The target is flavodoxin from Allobaculum.

Target sequence: MNIQIVYFSASGITAKAARRLGDLTNSPVFEIEPAVPYTASDLDWTNKTSRSTLEMKKPMAPVDVKTLPDHLDCDTLLIGFPVWWYQAPSIINTFLSKVDTAGMKVAPFITSGGSGMEGVESQLERNFPKIDWKQGLRITPQTTDAQLNAWIESLN

Starting minibinder: MSDKLWKKGAELLKFIQDLAEEEDILISSKIGREAFMIMFNDDIEDEDELYKALKELVEKLIKDLKAEGVDDELVEEMKKKIMKKLDEIFS

Here is the predicted structure of the unmutated complex.
């Protein structure tokens, strides 16, 4: 299994989970960064006109990404993000629209406190039906290394 | 929907999200999708429409939690807290 980890992180919580996975699997980690960083006010989903709220109104509309990897050299892609409005953030949809996942298994991981994987998985499958989606994982501070390893082994 | 109405809906949804996180409960995709559809509905223009939509969402959330096997006593406690918050926001 040749793993690449990619992630978007707004507050650092997903970044921590991605680095933990990278350490456990001895695999490269790539950050999906917006061209313009989100400020705290941009992330206020309770504000109708915050940048994140406006993005989620049209979640498939492109979000400018700082850089894209030239090539993903893996057979297994782990893609991590926080949950916004019970969905993947728009930047994840943009990333998946711009990279070639042919021949890869793709598995999402989320760092949500109150939202599960099932809705996120269903939406990703609807939006990207050609991707070979595998079972995702919700990662919390209580998630053990044994649980992470079991999830990774399940992707073989 | 107006900024004022949006803030009321968002305040309730934030309360629900915080409570779910506190109790280590996951909100189902069905409930989350409906919450999204209510909040991003440009046709909701008055307070009574929003109140009714959010109250109905809460009732569906409570039924959903019971169906998923969440402890009845906890579900009833959550229902009381959420309905009180809803009424406070719209009072």
């Amino acid at each position: 299994m040749n793993i690449q980890i990619v992630y978007f992180s707004a507050s650092g919580i997903t970044a921590k989970a991605a680095r933990r996975l990278g350490d456990l699997t001895n695999s490269p980690v790539f950050e999906i960064e917006p061209a313009v960083p989100y400020t705290a006010s941009d992330l206020d989903w309770t504000n109708k006109t915050s940048r994140s709220t406006l993005e989620m109104k049209k979640p498939m509309a492109p979000v400018d990404v700082k850089t894209l990897p030239d090539h993903l050299d893996c057979d297994t892609l782990l893609i991590g993000f926080p949950v916004w409005w019970y969905q993947a953030p728009s930047i994840i949809n943009t990333f998946l629209s711009k990279v070639d996942t042919a021949g890869m298994k793709v598995a999402p991981f989320i760092t949500s406190g109150g939202s599960g994987m099932e809705g996120v998985e269903s939406q990703l499958e609807r939006n990207f039906p050609k991707i070979d989606w595998k079972q995702g994982l919700r990662i919390t501070p209580q998630t053990t290394d044994a649980q992470l390893n079991a999830w990774i082994e399940s992707l073989n | 929907m107006s900024d004022k109405l949006w803030k009321k809906g968002a305040e309730l949804l934030k309360f629900i999200q915080d409570l779910a996180e506190e109790e280590d409960i996951l909100i189902s995709s069905k409930i989350g999708r409906e919450a999204f559809m209510i909040m991003f509905n440009d046709d909701i223009e008055d307070e009574d429409e929003l109140y009714k939509a959010l109250k109905e969402l809460v009732e569906k959330l409570i039924k959903d939690l019971k169906a998923e096997g969440v402890d009845d006593e906890l579900v009833e406690e959550m229902k009381k807290k959420i309905m009180k918050k809803l009424d406070e926001i719209f009072s």

Every structure and every effect on binding described here is a computer prediction, not a measurement.

## Lys14Arg

Q: Lys14, in the binder's first helix, lies against the target's Trp45. What does Lys14Arg do?

A: Predicted binding hardly changes, and the starting design remains the parent. Arginine rests on Trp45 too, probably because either long side chain can cover the ring.

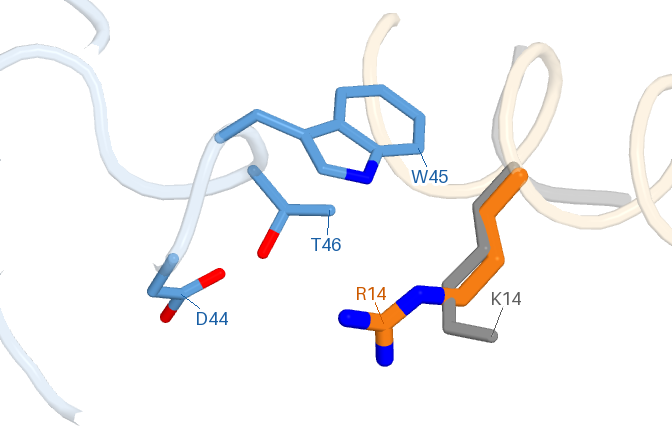
Lys14Arg beside the target's Asp44, Trp45 and Thr46, with the old side chain gray, the new one orange and target residues blue. Here and below, any dashes link polar atoms that lie close in one sampled model; the text counts only contacts that most of the models share.

## Phe40His

Q: Phe40, in the binder's second helix, touches the target's Thr53, Lys57 and Trp85. Can Phe40His do the same job?

A: The mutant is predicted to bind more weakly and is dropped. Histidine keeps Lys57 and Trp85 but loses Thr53. A smaller, more polar ring probably suits this surface less well.

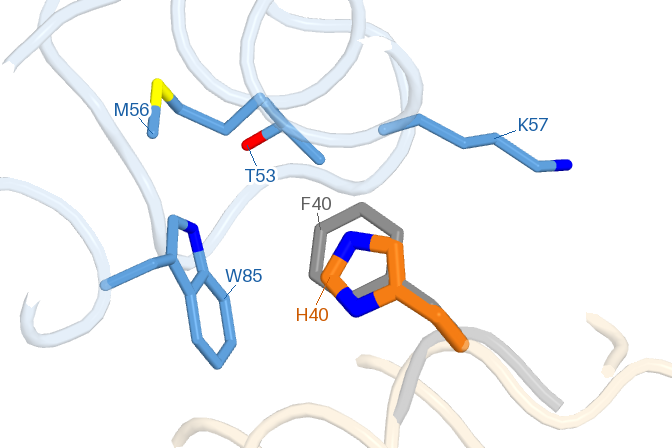
Phe40His with the target's Thr53, Met56, Lys57 and Trp85.

## Trp6Gln

Q: Trp6, in the binder's first helix, hydrogen-bonds to the backbone of the target's Thr46 and nestles among Asn47, Lys48, Thr53 and Trp85. How does Trp6Gln fare?

A: It is predicted to be severely damaging, so Trp6 stays. Glutamine preserves the hydrogen bond and the Lys48 contact but loses Asn47, Thr53 and Trp85. Filling this site with a ring seems to matter more than the bond.

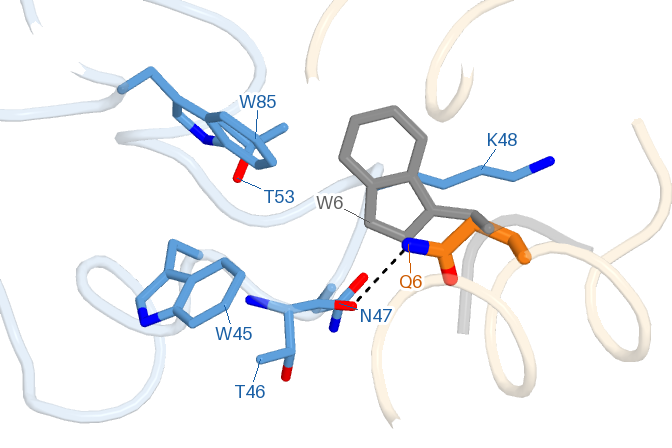
Trp6Gln amid the target's Thr46, Asn47, Lys48, Thr53 and Trp85.

## Leu13Phe/Ala35Glu

Q: The binder's Leu13, in the first helix, touches the target's Trp45 and Trp85, while Ala35, in the second, only grazes Tyr86. What follows from Leu13Phe/Ala35Glu?

A: Weaker binding is predicted, and the parent stands. Phe13 keeps Trp45 but loses Trp85, and Glu35 lies against the target's Tyr86 and hydrogen-bonds to it. The bulkier ring may fit poorly, or the charge may be costly to bury; this mutant cannot separate the two.

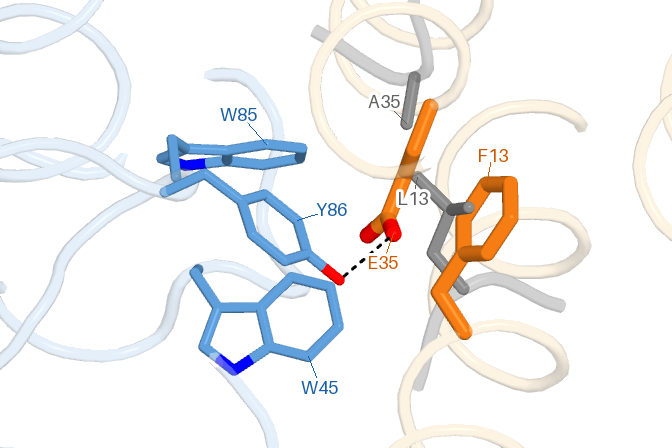
Leu13Phe/Ala35Glu with the target's Trp45, Trp85 and Tyr86.

## Phe36Ile

Q: Phe36, in the binder's second helix, contacts the target's Met56 and Trp85. What happens with Phe36Ile?

A: The mutation is predicted to be tolerated, without a gain that would replace the parent. Isoleucine keeps Trp85 and exchanges Met56 for Tyr86 and Gln87, suggesting that this position does not need a ring.

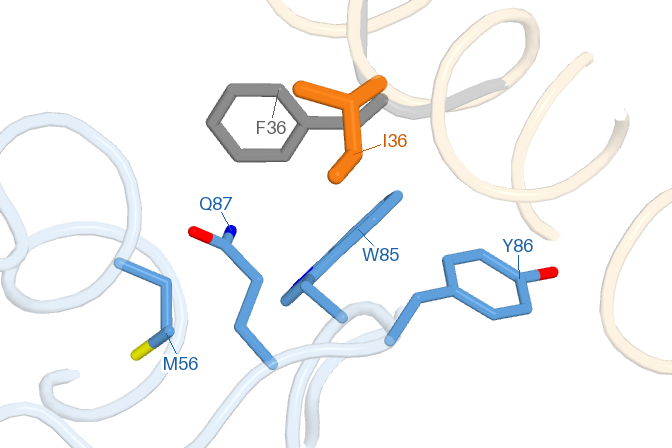
Phe36Ile near the target's Met56, Trp85, Tyr86 and Gln87.

## Leu26Ile

Q: From a binder loop, Leu26 meets the target's Gly114, Ser115, Gly116 and Arg138. Does the change of shape in Leu26Ile matter?

A: The mutant is predicted to bind about as well, and Leu26 stays. Isoleucine holds Ser115 and Arg138 but leaves both glycines, so an exact fit to this target loop may be unnecessary.

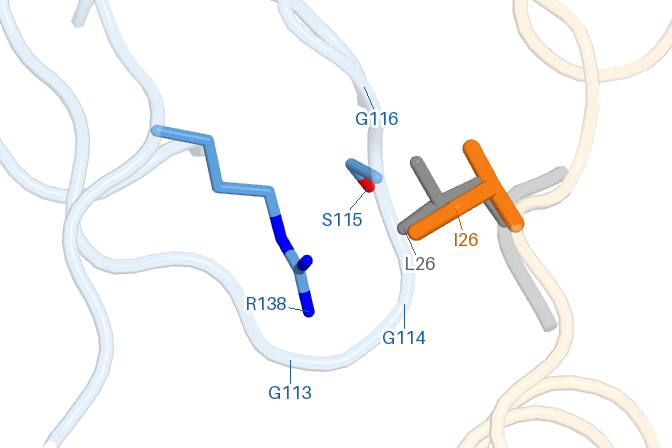
Leu26Ile against the target's Gly114, Ser115, Gly116 and Arg138.

## Asp3Asn/Leu13Met

Q: In the binder's first helix, Asp3 brushes the target's Lys48, and Leu13 touches Trp45 and Trp85. What is the effect of Asp3Asn/Leu13Met?

A: The pair is predicted to be neutral and is not kept. Asn3 sits lightly by Asn47 and Lys48, while Met13 retains only Trp45. Losing Trp85 from this position is therefore unlikely, by itself, to explain the earlier Phe13 result.

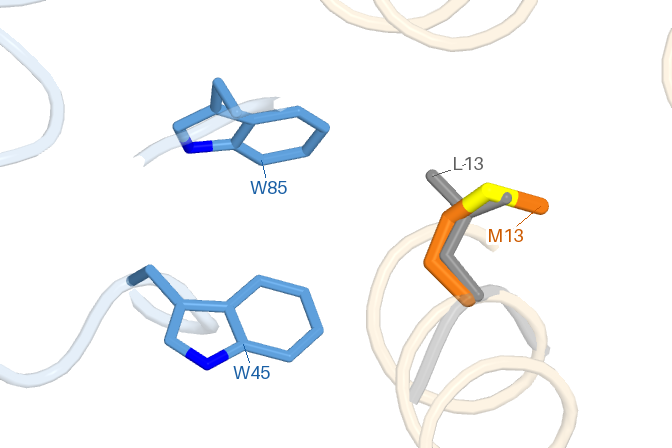
Leu13Met with the target's Trp45 and Trp85.

## Met1Gln

Q: The binder's first residue, Met1, forms a backbone hydrogen bond to the target's Lys48. How does Met1Gln affect binding?

A: No real difference is predicted, so the parent is unchanged. Gln1 makes the same bond, as one would expect of a contact that uses the binder's main chain.

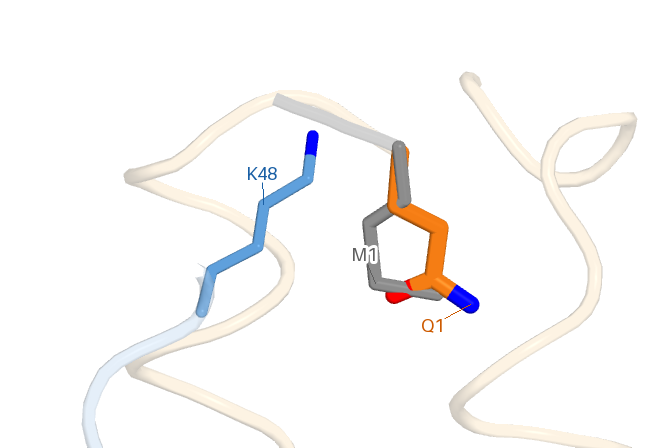
Met1Gln next to the target's Lys48.

## Ser2Gln/Phe40Glu

Q: Ser2, near the binder's tip, skims the target's Lys48, and Phe40 rests on Thr53, Lys57 and Trp85. What comes of Ser2Gln/Phe40Glu?

A: This mutant is predicted to bind far more weakly and is discarded. Gln2 remains marginal, while Glu40 loses Thr53 and Trp85 and forms no salt bridge with nearby Lys57. Given the histidine result, losing the nonpolar ring is the likelier cause, although Ser2Gln is not tested alone.

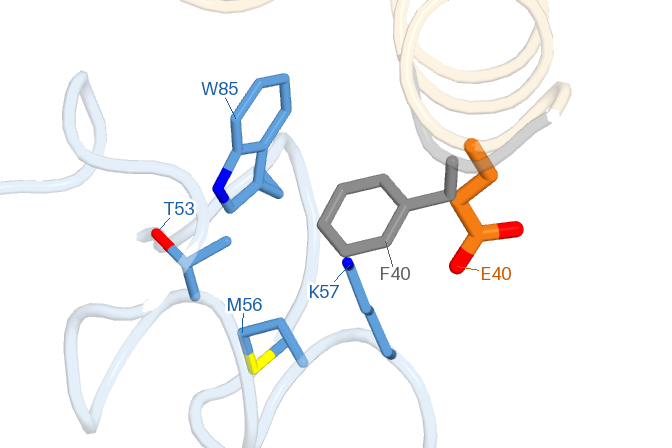
Phe40Glu with the target's Thr53, Met56, Lys57 and Trp85.

## Trp6Phe

Q: The binder's Trp6 donates a hydrogen bond to the target's Thr46 backbone and touches Asn47, Lys48, Thr53 and Trp85. What does Trp6Phe bring?

A: Tighter binding is predicted, and this mutant becomes the parent. Phenylalanine gives up the bond but lies against all of those residues, Thr46 included, and the binder's Ala35 now settles against the target's Tyr86. A compact aromatic ring may fill the site while letting the binder seat better.

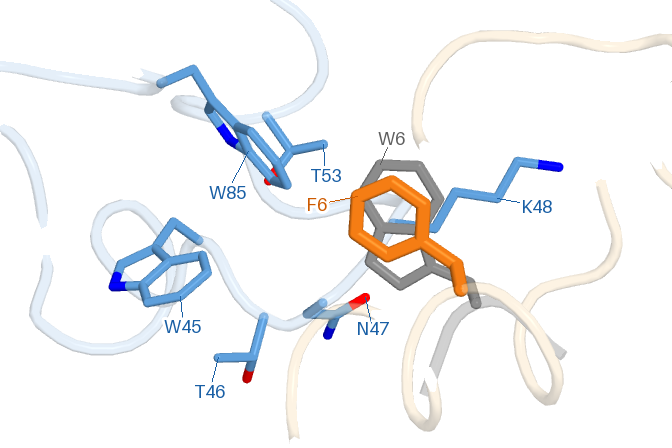
Trp6Phe amid the target's Thr46, Asn47, Lys48, Thr53 and Trp85.

## Leu13Phe/Ala35Leu

Q: In the new parent, Leu13 contacts the target's Trp45 and Trp85, and Ala35 contacts Tyr86. How does Leu13Phe/Ala35Leu compare?

A: The combination is predicted to be damaging and is not adopted. Phe13 makes only glancing contact with Trp45 and Tyr86, and Leu35 leans on Trp85 instead of Tyr86. Both Phe13 mutants lose ground, which casts suspicion on that ring, but each also changes position 35.

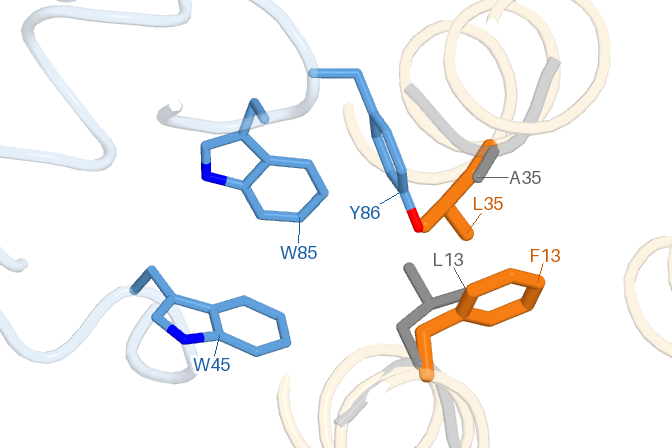
Leu13Phe/Ala35Leu with the target's Trp45, Trp85 and Tyr86.

## Lys7Arg

Q: Lys7, in the binder's first helix, hydrogen-bonds to the target's Thr46. What does Lys7Arg change?

A: Predicted binding stays level, and Lys7 remains. Arginine keeps the bond, touches the target's Asn47 and forms a salt bridge with Asp44. These additions bring no clear gain, perhaps because water competes for such polar contacts.

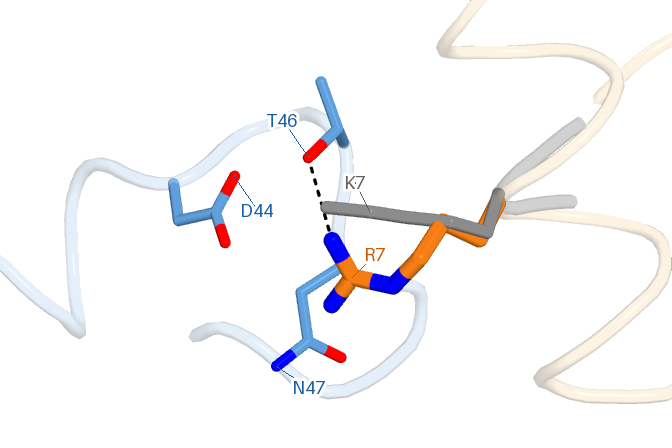
Lys7Arg near the target's Asp44, Thr46 and Asn47.

## Phe6Val

Q: The binder's Phe6 sits among the target's Thr46, Asn47, Lys48, Thr53 and Trp85. Can Phe6Val, also nonpolar, take its place?

A: The mutation is predicted to be highly damaging, and Phe6 is retained. The model cannot place this mutant reliably, so its contacts are unknown. Valine is presumably too short to fill a site that both aromatic residues span.

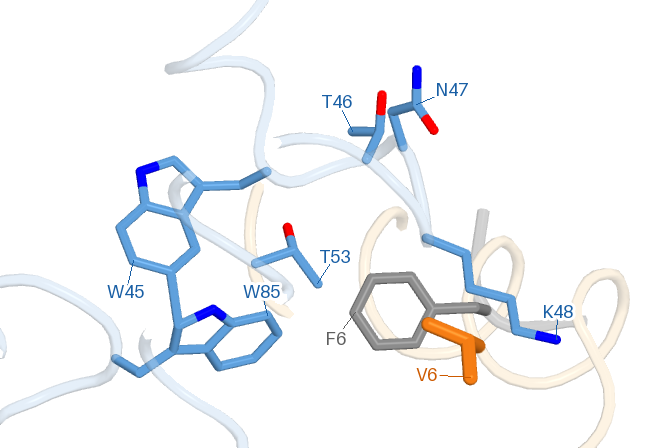
Phe6Val with the target's Thr46, Asn47, Lys48, Thr53 and Trp85.

## Phe36Arg

Q: In the current parent, Phe36 touches the target's Trp85. What happens when Phe36Arg puts a charge here?

A: The mutant is predicted to bind more tightly and takes over as parent. Arginine runs along the target's Trp85, Tyr86 and Gln87 and hydrogen-bonds to the Met56 backbone, while the binder's Phe40 trades Thr53 for Met56. Isoleucine reached Trp85, Tyr86 and Gln87 in an earlier parent without benefit, so the backbone bond plausibly makes the difference.

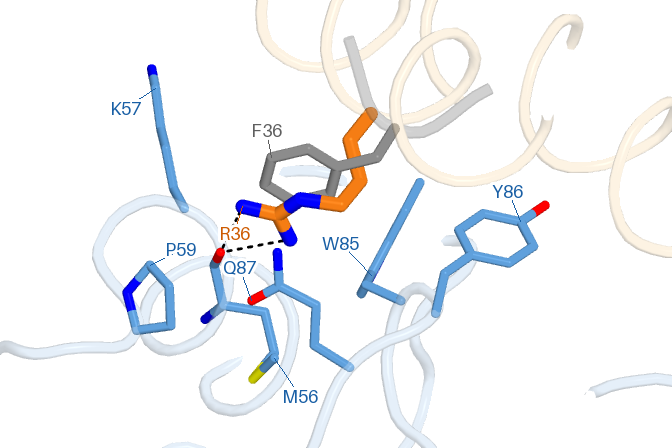
Phe36Arg among the target's Met56, Trp85, Tyr86 and Gln87.

## Ser29Gly/Ala35Ile

Q: In the binder's second helix, Ser29 hydrogen-bonds to the target's Glu118, and Ala35 touches Tyr86. Where does Ser29Gly/Ala35Ile lead?

A: The pair is predicted to be advantageous, and both mutations pass into the parent. Gly29 loses the bond and just skims Glu118 and Gly119, while Ile35 spans Trp85 and Tyr86. The target's Tyr86 also loses the binder's Arg36 but gains Ile27 and a hydrogen bond from Gln17, which lets go of the target's Ser115. Better coverage of the aromatic pair may explain the gain, but neither mutation can be credited alone.

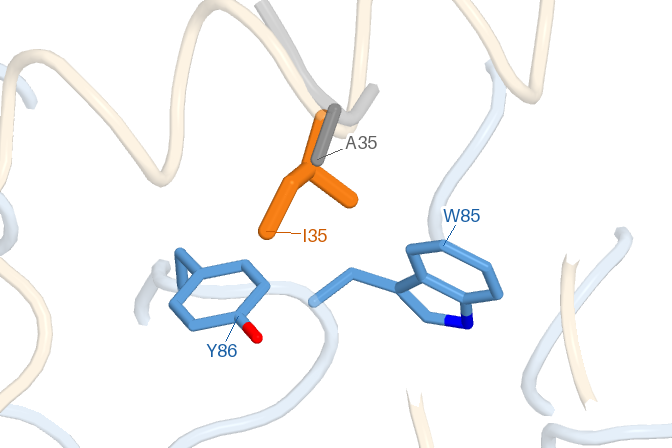
Ala35Ile against the target's Trp85 and Tyr86.

## Glu21Arg

Q: Glu21, in the binder's first helix, lies against the target's Gly113. What does reversing its charge with Glu21Arg do?

A: It is predicted to be tolerated, with no advantage, so Glu21 stays. Arginine only brushes Gly113, and the binder's Gln17 loses its bond to the target's Tyr86. Neither contact appears critical.

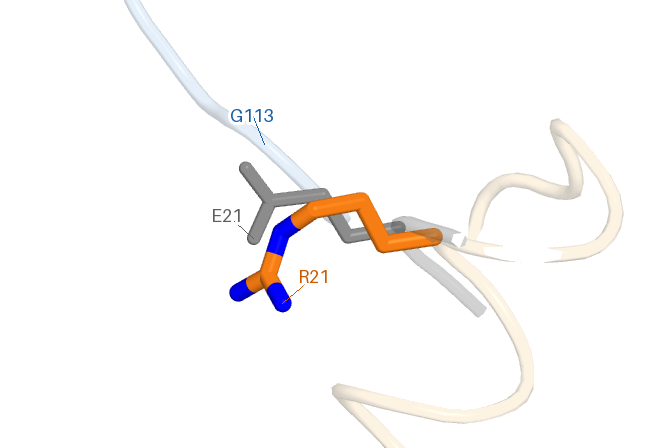
Glu21Arg beside the target's Gly113.

## Lys7Arg in the current parent

Q: The binder's Lys7 now both rests against and hydrogen-bonds to the target's Thr46. How does Lys7Arg behave in this setting?

A: Again the predicted effect is negligible, and the parent holds. This time arginine merely grazes Thr46 and makes no salt bridge with Asp44. Similar outcomes with such different contacts suggest that these polar interactions count for little.

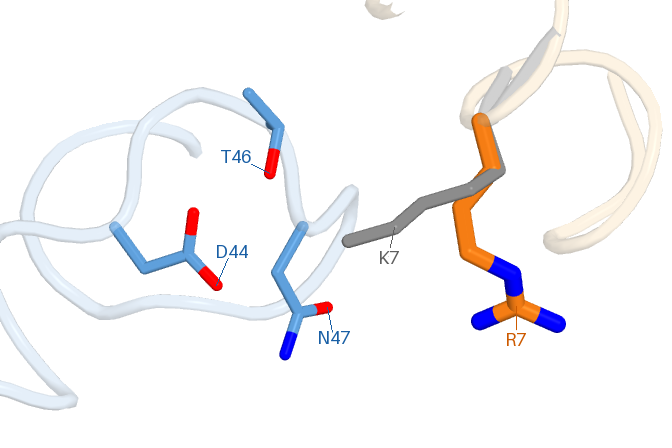
Lys7Arg with the target's Asp44, Thr46 and Asn47.

## Glu21Arg/Asp71Pro

Q: The binder's Glu21 touches the target's Gly113, whereas Asp71, in a binder loop, has no lasting contact with the target. What results from Glu21Arg/Asp71Pro?

A: Binding is predicted to match the parent's, and neither mutation is kept. Neither new residue engages the target steadily. Since Glu21Arg alone was neutral, the proline probably has little effect either.

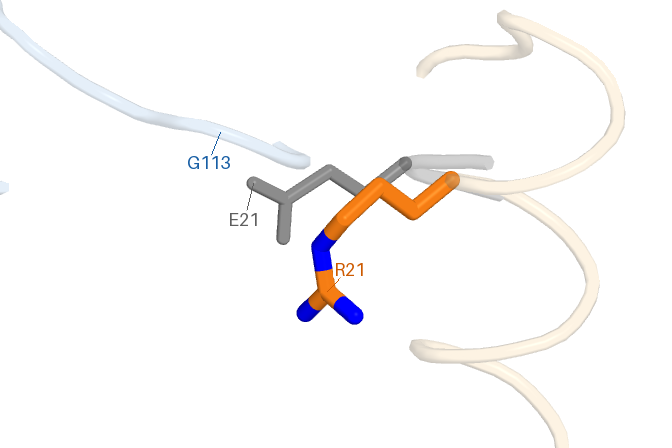
Glu21Arg near the target's Gly113.

## The best design

The best design carries Trp6Phe/Ser29Gly/Ala35Ile/Phe36Arg. It is predicted to bind far more tightly than the starting design, and its interface is modelled with confidence.

Final sequence: MSDKLFKKGAELLKFIQDLAEEEDILISGKIGREIRMIMFNDDIEDEDELYKALKELVEKLIKDLKAEGVDDELVEEMKKKIMKKLDEIFS

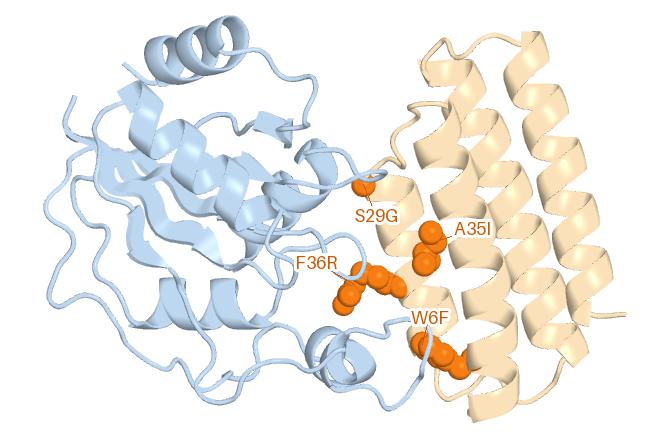
The final complex, with the target pale blue, the binder pale orange and the side chains that differ from the start as orange spheres.

## What this target wants

The predictions favor a binder built around the target's Trp85, which is contacted by the binder's Phe6, Ile35, Arg36, Met39 and Phe40. Position 6 needs an aromatic ring, preferably phenylalanine, between Trp85, Thr53 and the target loop from Thr46 to Lys48. Position 40 also favors phenylalanine, against the target's Met56, Lys57 and Trp85. Position 36 does best with arginine, which can lie along Trp85 and reach the Met56 backbone. Isoleucine at 35 covers the target's Trp85 and Tyr86, although its predicted benefit is seen only together with Gly29.

Nearby, leucine or methionine at binder position 13 suits the target's Trp45, and leucine or isoleucine at 26 suits the loop around Ser115. The best design also keeps a backbone hydrogen bond from its Ile27 to the target's Gly114 and a salt bridge from its Asp42 to the target's Lys57, though neither binder residue was mutated. The substitutions tried at binder positions 1, 3, 7, 14, 21 and 71 make little predicted difference.

The predictions argue against small or non-aromatic side chains at 6, polar or acidic ones at 40 and, less certainly, phenylalanine at 13. An extra hydrogen bond or salt bridge is no guarantee of tighter predicted binding, and appears to help most when the side chain also fits closely against the target.